# Refining a helical minibinder against a DUF3231 family protein

The target is a DUF3231 family protein from Bacillaceae, possibly a single domain of it. Its site combines helical surfaces, which display aromatic and aliphatic side chains, with neighboring loops. The binder has 87 residues and meets this site with two helices.

Target sequence: MKRYNHNVELTSAEMANLWTQYINDSMSVCFLTHSVKVAKDKDMKEVLEFALRIAEDHIEKITHFFEQENIPIPKGFTVEEDVNLEAPALFTDTFMMVYMHVMTLLGLTGYAGAVATSTRADQIFYLCNVIRKRWSYIDELLM

Starting binder: NEEEEKEEEMKAALEAVIGPAVKRFEKAYEFAEDLKEWYKEKNGDGDDEEEIEEAVREFLPLTIIDTIRPAFPMLSAIYYYFSYYYQ

All structures and outcomes here come from model predictions, not from experiments. Each round edits the parent sequence, meaning the best design so far, and is compared with it. Edited residues always belong to the binder, and the residues they touch belong to the target.

## Helix 1 and the surface around the target's Phe77

The first round puts histidine in place of Lys23 and tyrosine in place of Lys27. Both lysines lie against the target's Phe77; Lys23 also forms a salt bridge with Asp82, and Lys27 hydrogen-bonds to the backbone of Lys75 and Gly76. Predicted binding is unchanged, so the parent stays. Both rings reach Phe77 and the tyrosine adds Ile23, perhaps offsetting the lost polar bonds.

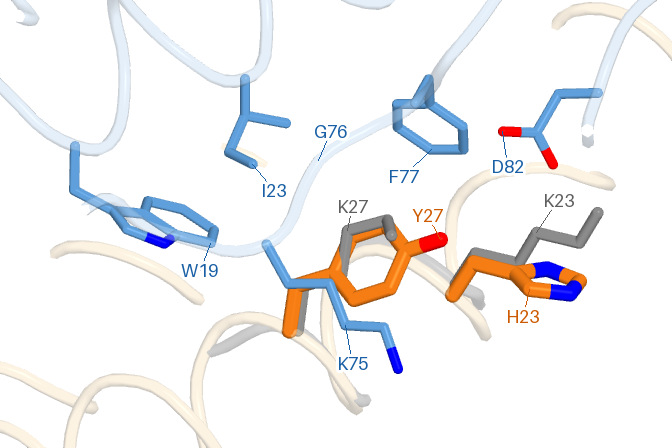
His23 and Tyr27 near the target's Ile23, Phe77 and Asp82, with old side chains gray, new ones orange and target residues blue. Only one of the repeated predictions is pictured each time, with dashes for its possible hydrogen bonds; some don't hold up in repeat predictions, and the text doesn't count them.

Next come leucine in place of Arg24 and serine in place of Lys27. The arginine lies across the target's Ile23, Met27 and Phe77 and hydrogen-bonds to Asn24, while the lysine holds the loop backbone. This variant ranks worse and has no reliably modelled placement. Leucine cannot reproduce arginine's pairing of a long nonpolar stem with a polar tip, though the serine may also contribute.

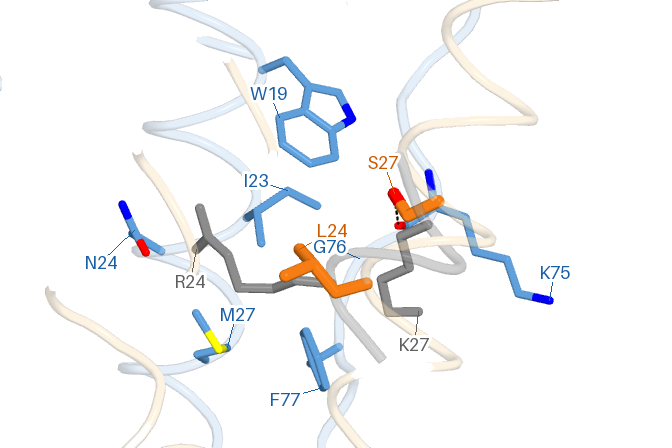
Leu24 and Ser27 with the target's Ile23, Asn24, Met27 and Phe77.

## Both helices along the target's Met15 to Met27 stretch

This round has serine in place of both Leu35, which grazes the target's Met15 and Ile71, and Asp66 on helix 2, which hydrogen-bonds to Thr20. The pair is computed to be strongly unfavorable, and the binder's position becomes uncertain. Leucine may support the binder's own fold, but the two edits cannot be separated here.

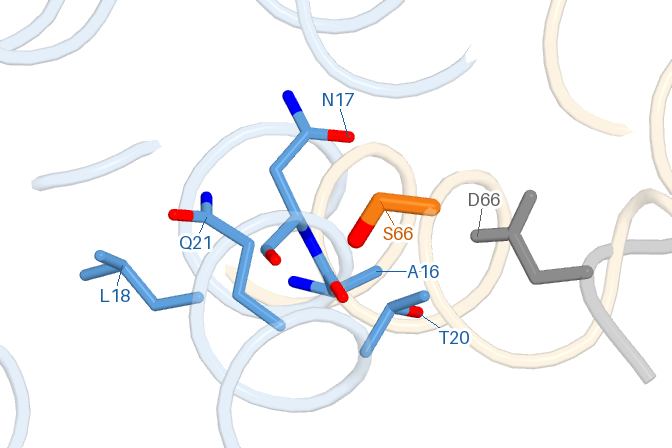
Ser66 near the target's Thr20, with the variant overlaid on the earlier design's pose.

The following round puts isoleucine in place of Pro20, which touches the target's Met27 and Phe77, and histidine in place of Pro70, which only brushes Leu106. Predicted binding is improved, and this becomes the parent sequence. Ile20 keeps Met27, while His70 reaches Met27 and Met103. Proline lacks the backbone NH used in helical hydrogen bonding, so steadier helices may matter alongside the new packing.

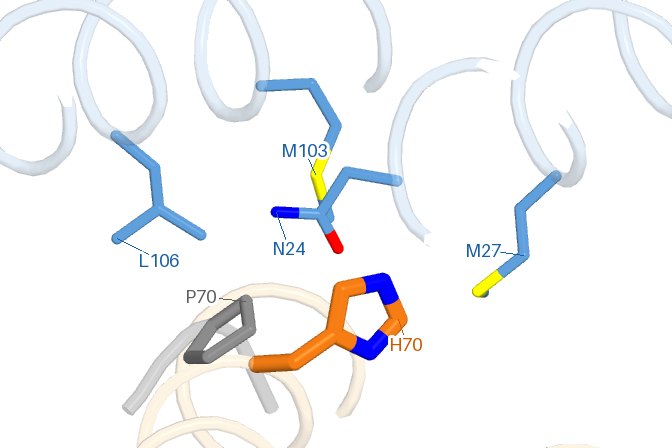
Histidine in place of Pro70, with the target's Met27, Met103 and Leu106.

A single edit follows: tyrosine in place of Phe31, a helix 1 ring that sits against the target's Trp19, Phe66, Ile71 and Pro74. It ranks better and is carried forward. The ring still meets Trp19 and Pro74, gives up Phe66 and Ile71, and both contacts Pro72 and hydrogen-bonds to its backbone. The added hydroxyl probably satisfies a loop carbonyl while the ring preserves aromatic packing.

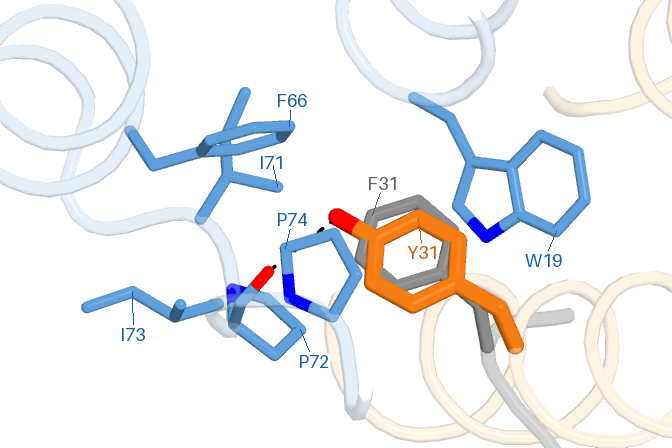
Tyrosine in place of Phe31, beside the target's Trp19, Pro72 and Pro74.

On helix 2, the next variant has phenylalanine in place of Glu58, which touches the target's Ser12 and Ala13, and serine in place of Asp66, which rests on Thr20. The ranking holds level, and the parent stays. Phe58 keeps a backbone hydrogen bond to Ser12, and Ser66 makes one to Thr20. Since serine is tolerated here, suspicion for the earlier setback shifts toward the loss of Leu35.

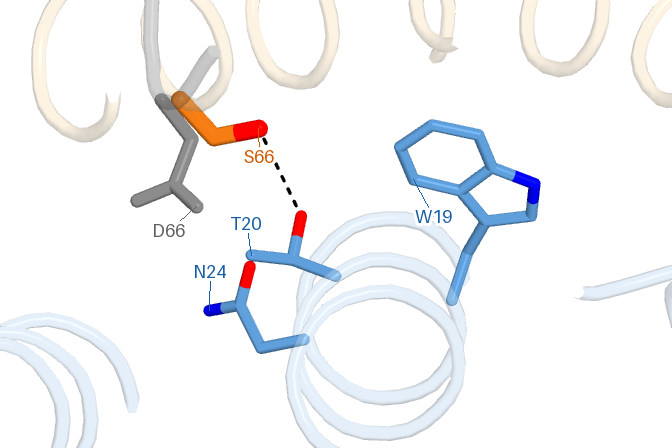
Serine in place of Asp66, near the target's Trp19, Thr20 and Asn24.

## The target's Trp19 and the loop beside it

Now helix 1 receives methionine in place of Ala28, which faces the target's Trp19, and tyrosine in place of Trp38, which covers Asn70, Ile71 and Pro72 and hydrogen-bonds to the Asn70 backbone. The edits are expected to hurt and are dropped. Met28 finds no new partner, and Tyr38 loses Asn70. The larger indole may suit this loop better, although crowding by methionine remains possible.

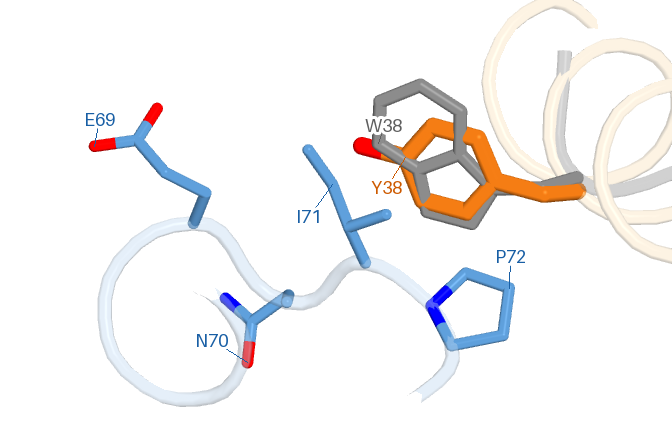
Tyrosine in place of Trp38, against the target's Asn70, Ile71 and Pro72.

Another round combines tryptophan in place of Lys27, which touches the target's Phe77 and loop backbone, with serine in place of Phe59, which covers Met15, Ala16 and Trp19. Predicted binding is sharply reduced. Trp27 lies along the loop, but Ser59 reaches only Ser12. Uncovering a hydrophobic patch is the likelier cause, though the tryptophan is not cleared.

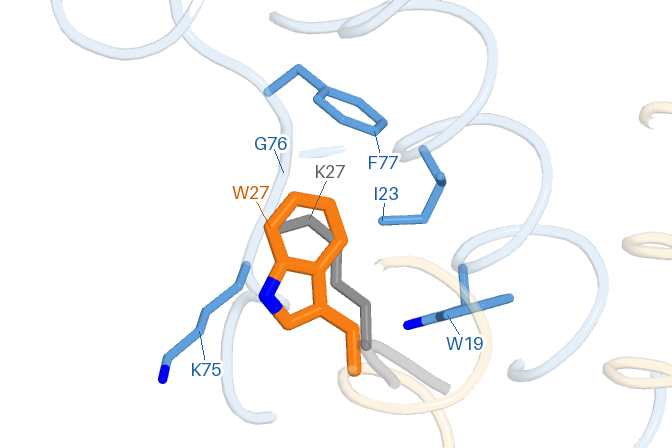
Tryptophan in place of Lys27, near the target's Lys75, Gly76 and Phe77.

The same patch is then offered tryptophan in place of Phe59, together with threonine in place of Ile20, whose partner is the target's Met27. The result is computed to be neutral, leaving the parent as it is. Trp59 covers the same residues as phenylalanine, and Thr20 touches Met27 and Phe77. Position 59 seems to accept either large ring.

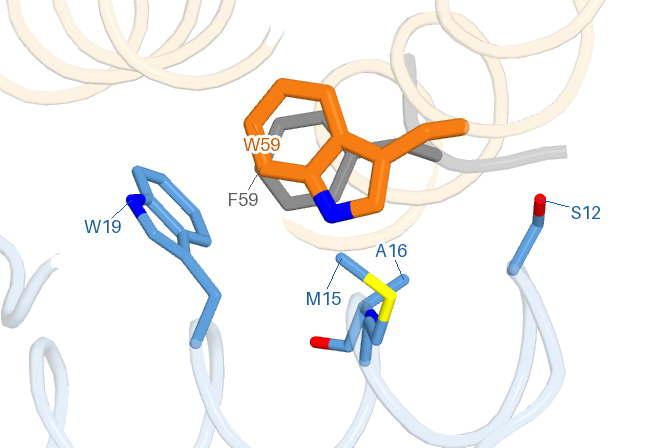
Tryptophan in place of Phe59, with the target's Met15, Ala16 and Trp19.

## The target's Leu106 and the rim of the site

Alone in its round is aspartate in place of Arg69, a helix 2 residue that hydrogen-bonds to the target's Thr109. Predicted binding is unchanged, and the edit is not kept. Asp69 merely skims Leu106. If the lost bond is exposed to solvent, water may replace it at little cost.

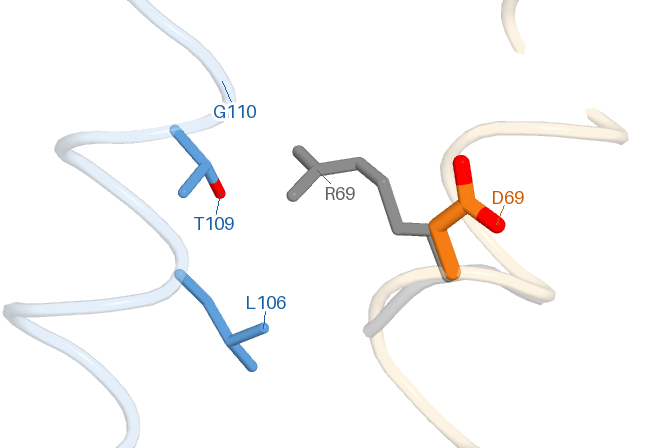
Aspartate in place of Arg69, near the target's Leu106 and Thr109.

Next are lysine in place of Tyr39, which rests on the target's Met15, and valine in place of Pro73, which rests on Leu106. Together they are computed to be favorable, giving a new parent sequence. Lys39 forms a salt bridge with the target's Glu9, while Val73 keeps Leu106 and restores a backbone NH to helix 2. Either could explain the gain.

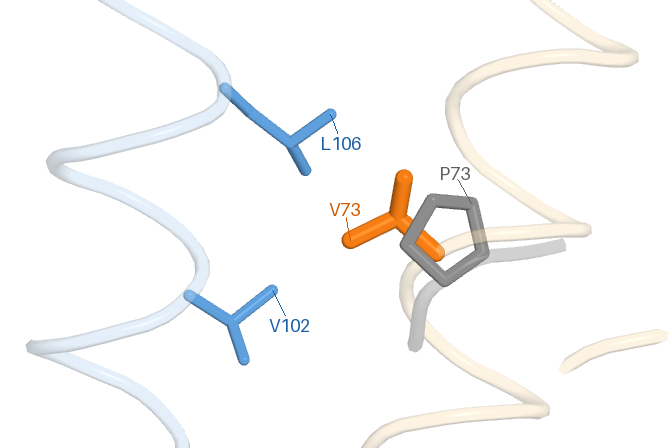
Valine in place of Pro73, with the target's Val102 and Leu106.

Helix 1 then takes lysine in place of the binder's own Glu9, which has no stable partner, and glutamate in place of Asp34, which lightly touches the target's Pro72. This ranks level with the parent and is set aside. Lys9 grazes Leu90 and Glu34 leans on Pro72, but neither gains a charged partner.

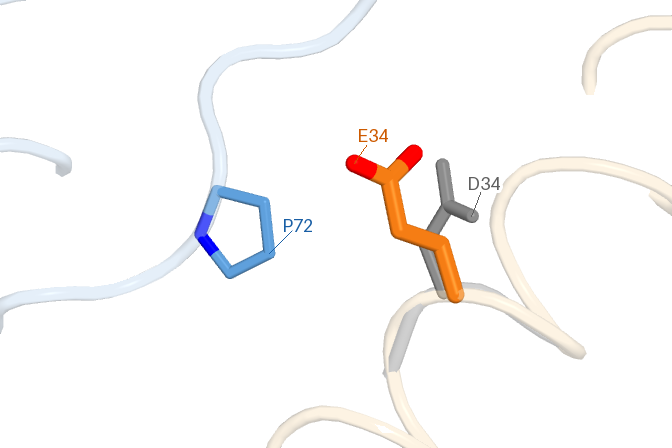
Glutamate in place of Asp34, beside the target's Pro72.

## Helix 2 near the target's Phe95, and the flanking contacts

This round brings valine in place of Thr63, which meets the target's Ala16 and Trp19, and glutamate in place of Tyr81, which lies on Thr94 and Phe95 and hydrogen-bonds to Thr92. Predicted binding is reduced. Val63 keeps both partners, whereas Glu81 touches only Val98. Trading a ring for a charge beside nonpolar residues is the more plausible cost.

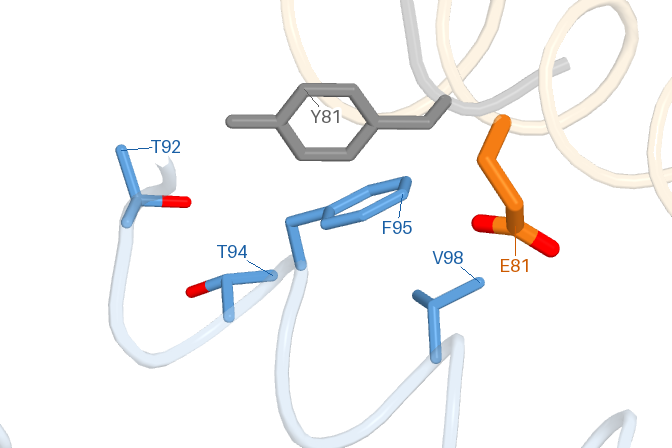
Glutamate in place of Tyr81, near the target's Thr92, Phe95 and Val98.

Then comes valine in place of both the binder's Ala13, now without a lasting contact, and Ile78, at the fringe of the target's Phe95. The pair is expected neither to help nor to hurt, so the parent stands. Val13 reaches Leu90 and Val78 has no regular partner, suggesting that both positions are peripheral.

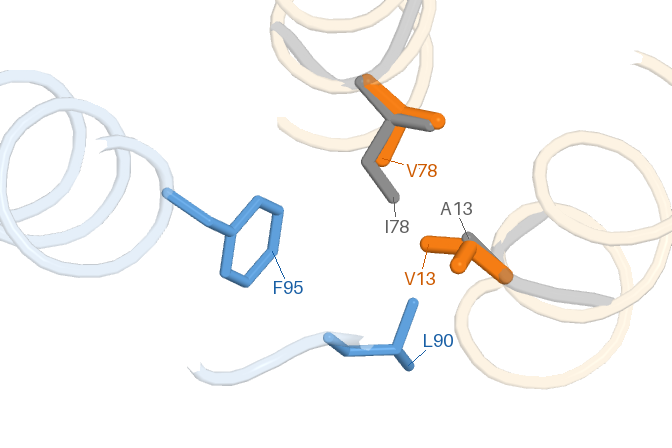
Val13 and Val78 with the target's Leu90 and Phe95.

Three helix 1 edits arrive together: phenylalanine in place of Ile20 and of Lys27, and glutamate in place of Lys39. The old residues touch the target's Met27, its Gly76 and Phe77, and its Glu9, respectively. The ranking is essentially unmoved, and none is kept. Both rings reach Phe77, while the salt bridge from position 39 disappears. Either these effects cancel or each is small.

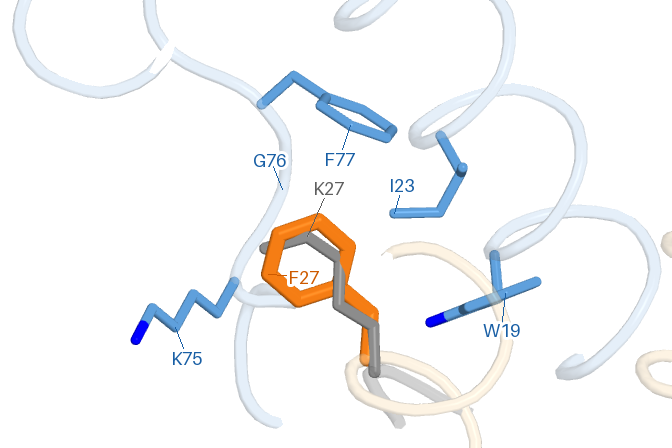
Phenylalanine in place of Lys27, near the target's Ile23, Gly76 and Phe77.

Tyrosine in place of Trp38 returns, now with tryptophan in place of Glu54. Trp38 grips the target's Asn70 to Pro72, while Glu54 hardly reaches Ser12. The combination ranks worse. Trp54 finds no consistent partner, and Tyr38 keeps the packing but loses the bond to the Asn70 backbone. Both Tyr38 variants lack that bond, which points to the indole NH without isolating it.

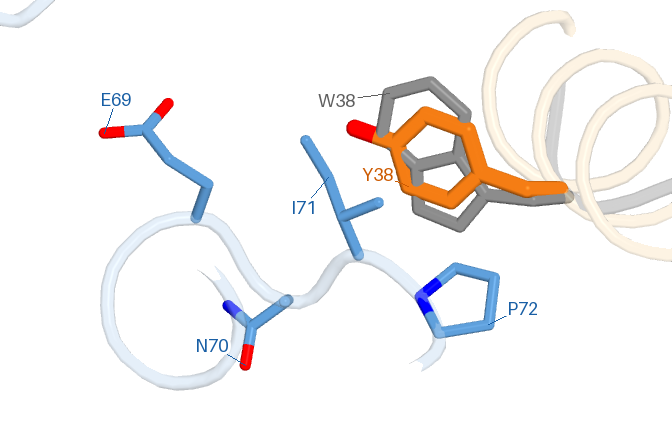
Tyrosine in place of Trp38, with the target's Glu69 to Pro72.

Helix 2 next carries valine in place of Ala77, which touches the target's Val102, and tryptophan in place of Tyr81, which meets Thr92, Thr94 and Phe95. Predicted binding is unchanged, and the parent remains. Val77 still reaches only Val102. Trp81 keeps Thr94 and Phe95 without bonding to Thr92, so the ring may matter more than the hydroxyl.

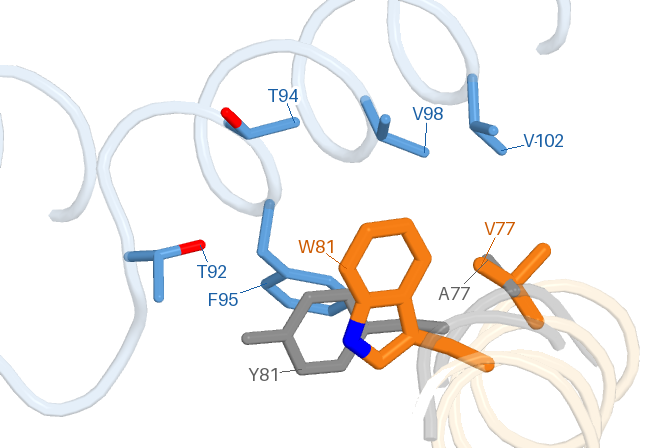
Val77 and Trp81 with the target's Thr94, Phe95 and Val102.

Another set puts alanine in place of Lys27, leucine in place of Ala77 and valine in place of Ile78. The lysine holds the target's Gly76 and Phe77, the alanine touches Val102, and the isoleucine brushes Phe95. These edits are expected to help, and all enter the parent sequence. Leu77 spans Phe95, Tyr99 and Val102, while Ala27 and Val78 make little or no contact. Leucine's reach into this hydrophobic patch is the likeliest explanation, though it is not tested alone.

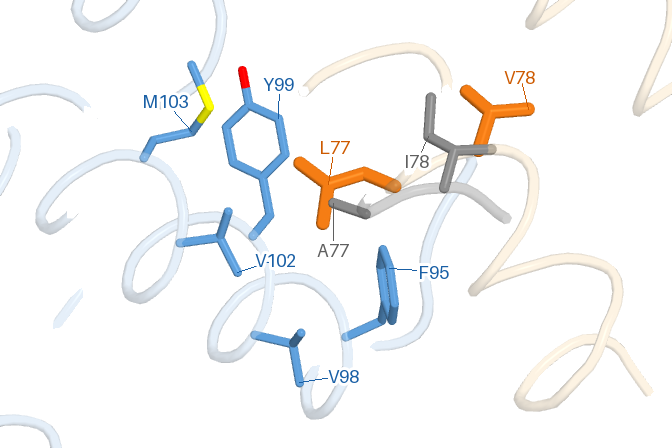
Leu77 and Val78 near the target's Phe95, Tyr99 and Val102.

The next round has lysine in place of Arg24, glutamate in place of Tyr81 and tyrosine in place of Phe82. Arg24 meets the target's Ile23, Asn24, Met27 and Phe77; Tyr81 now lies on Phe91 and Phe95 and bonds to the Leu90 backbone; Phe82 grazes Leu90. The variant ranks far worse. Lys24 loses Met27, Glu81 retains only Phe95, and Tyr82 has no settled contact. A charge among aromatic rings is again suspect, but the other edits may share the cost.

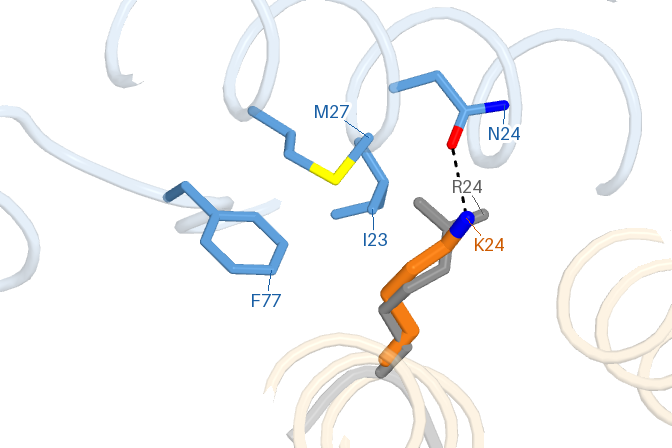
Lysine in place of Arg24, with the target's Ile23, Asn24, Met27 and Phe77.

## The assembled interface

The best design carries Ile20, Ala27, Tyr31, Lys39, His70, Val73, Leu77 and Val78. It ranks far better than the start, and its interface is predicted with confidence.

Final binder: NEEEEKEEEMKAALEAVIGIAVKRFEAAYEYAEDLKEWKKEKNGDGDDEEEIEEAVREFLPLTIIDTIRHAFVMLSLVYYYFSYYYQ

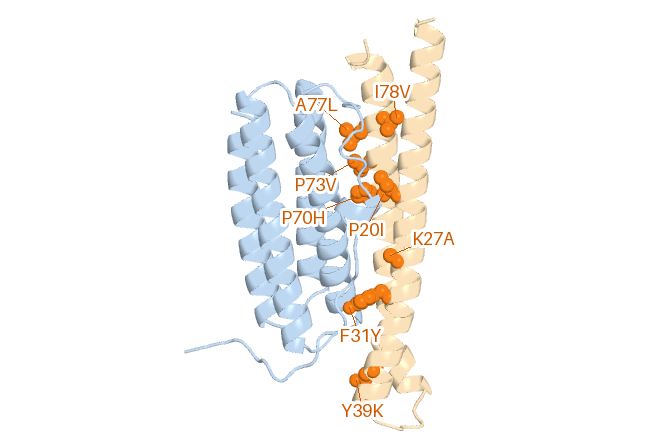
The whole final complex, with the target pale blue, the binder pale orange and side chains that differ from the start as orange spheres.

The predictions favor broad hydrophobic coverage, secured by hydrogen bonds to the target's loop backbone. On binder helix 1, that means tyrosine at 31 for the target's Trp19 and Pro72, tryptophan at 38 for Asn70, and arginine at 24 for Met27 and Asn24. Tyr31 is the only gain traced to a single edit. On helix 2, they favor a large ring at 59 over the target's Met15 and Trp19, leucine at 77 against Tyr99 and Val102, and an aromatic residue at 81 beside Phe95.

Designs also rank better with the prolines at binder positions 20, 70 and 73 replaced, while positions 27, 66 and 69 appear permissive. The edits to avoid, each seen only alongside others, are serine at 35 or 59, glutamate at 81, tyrosine at 38, and leucine or lysine at 24.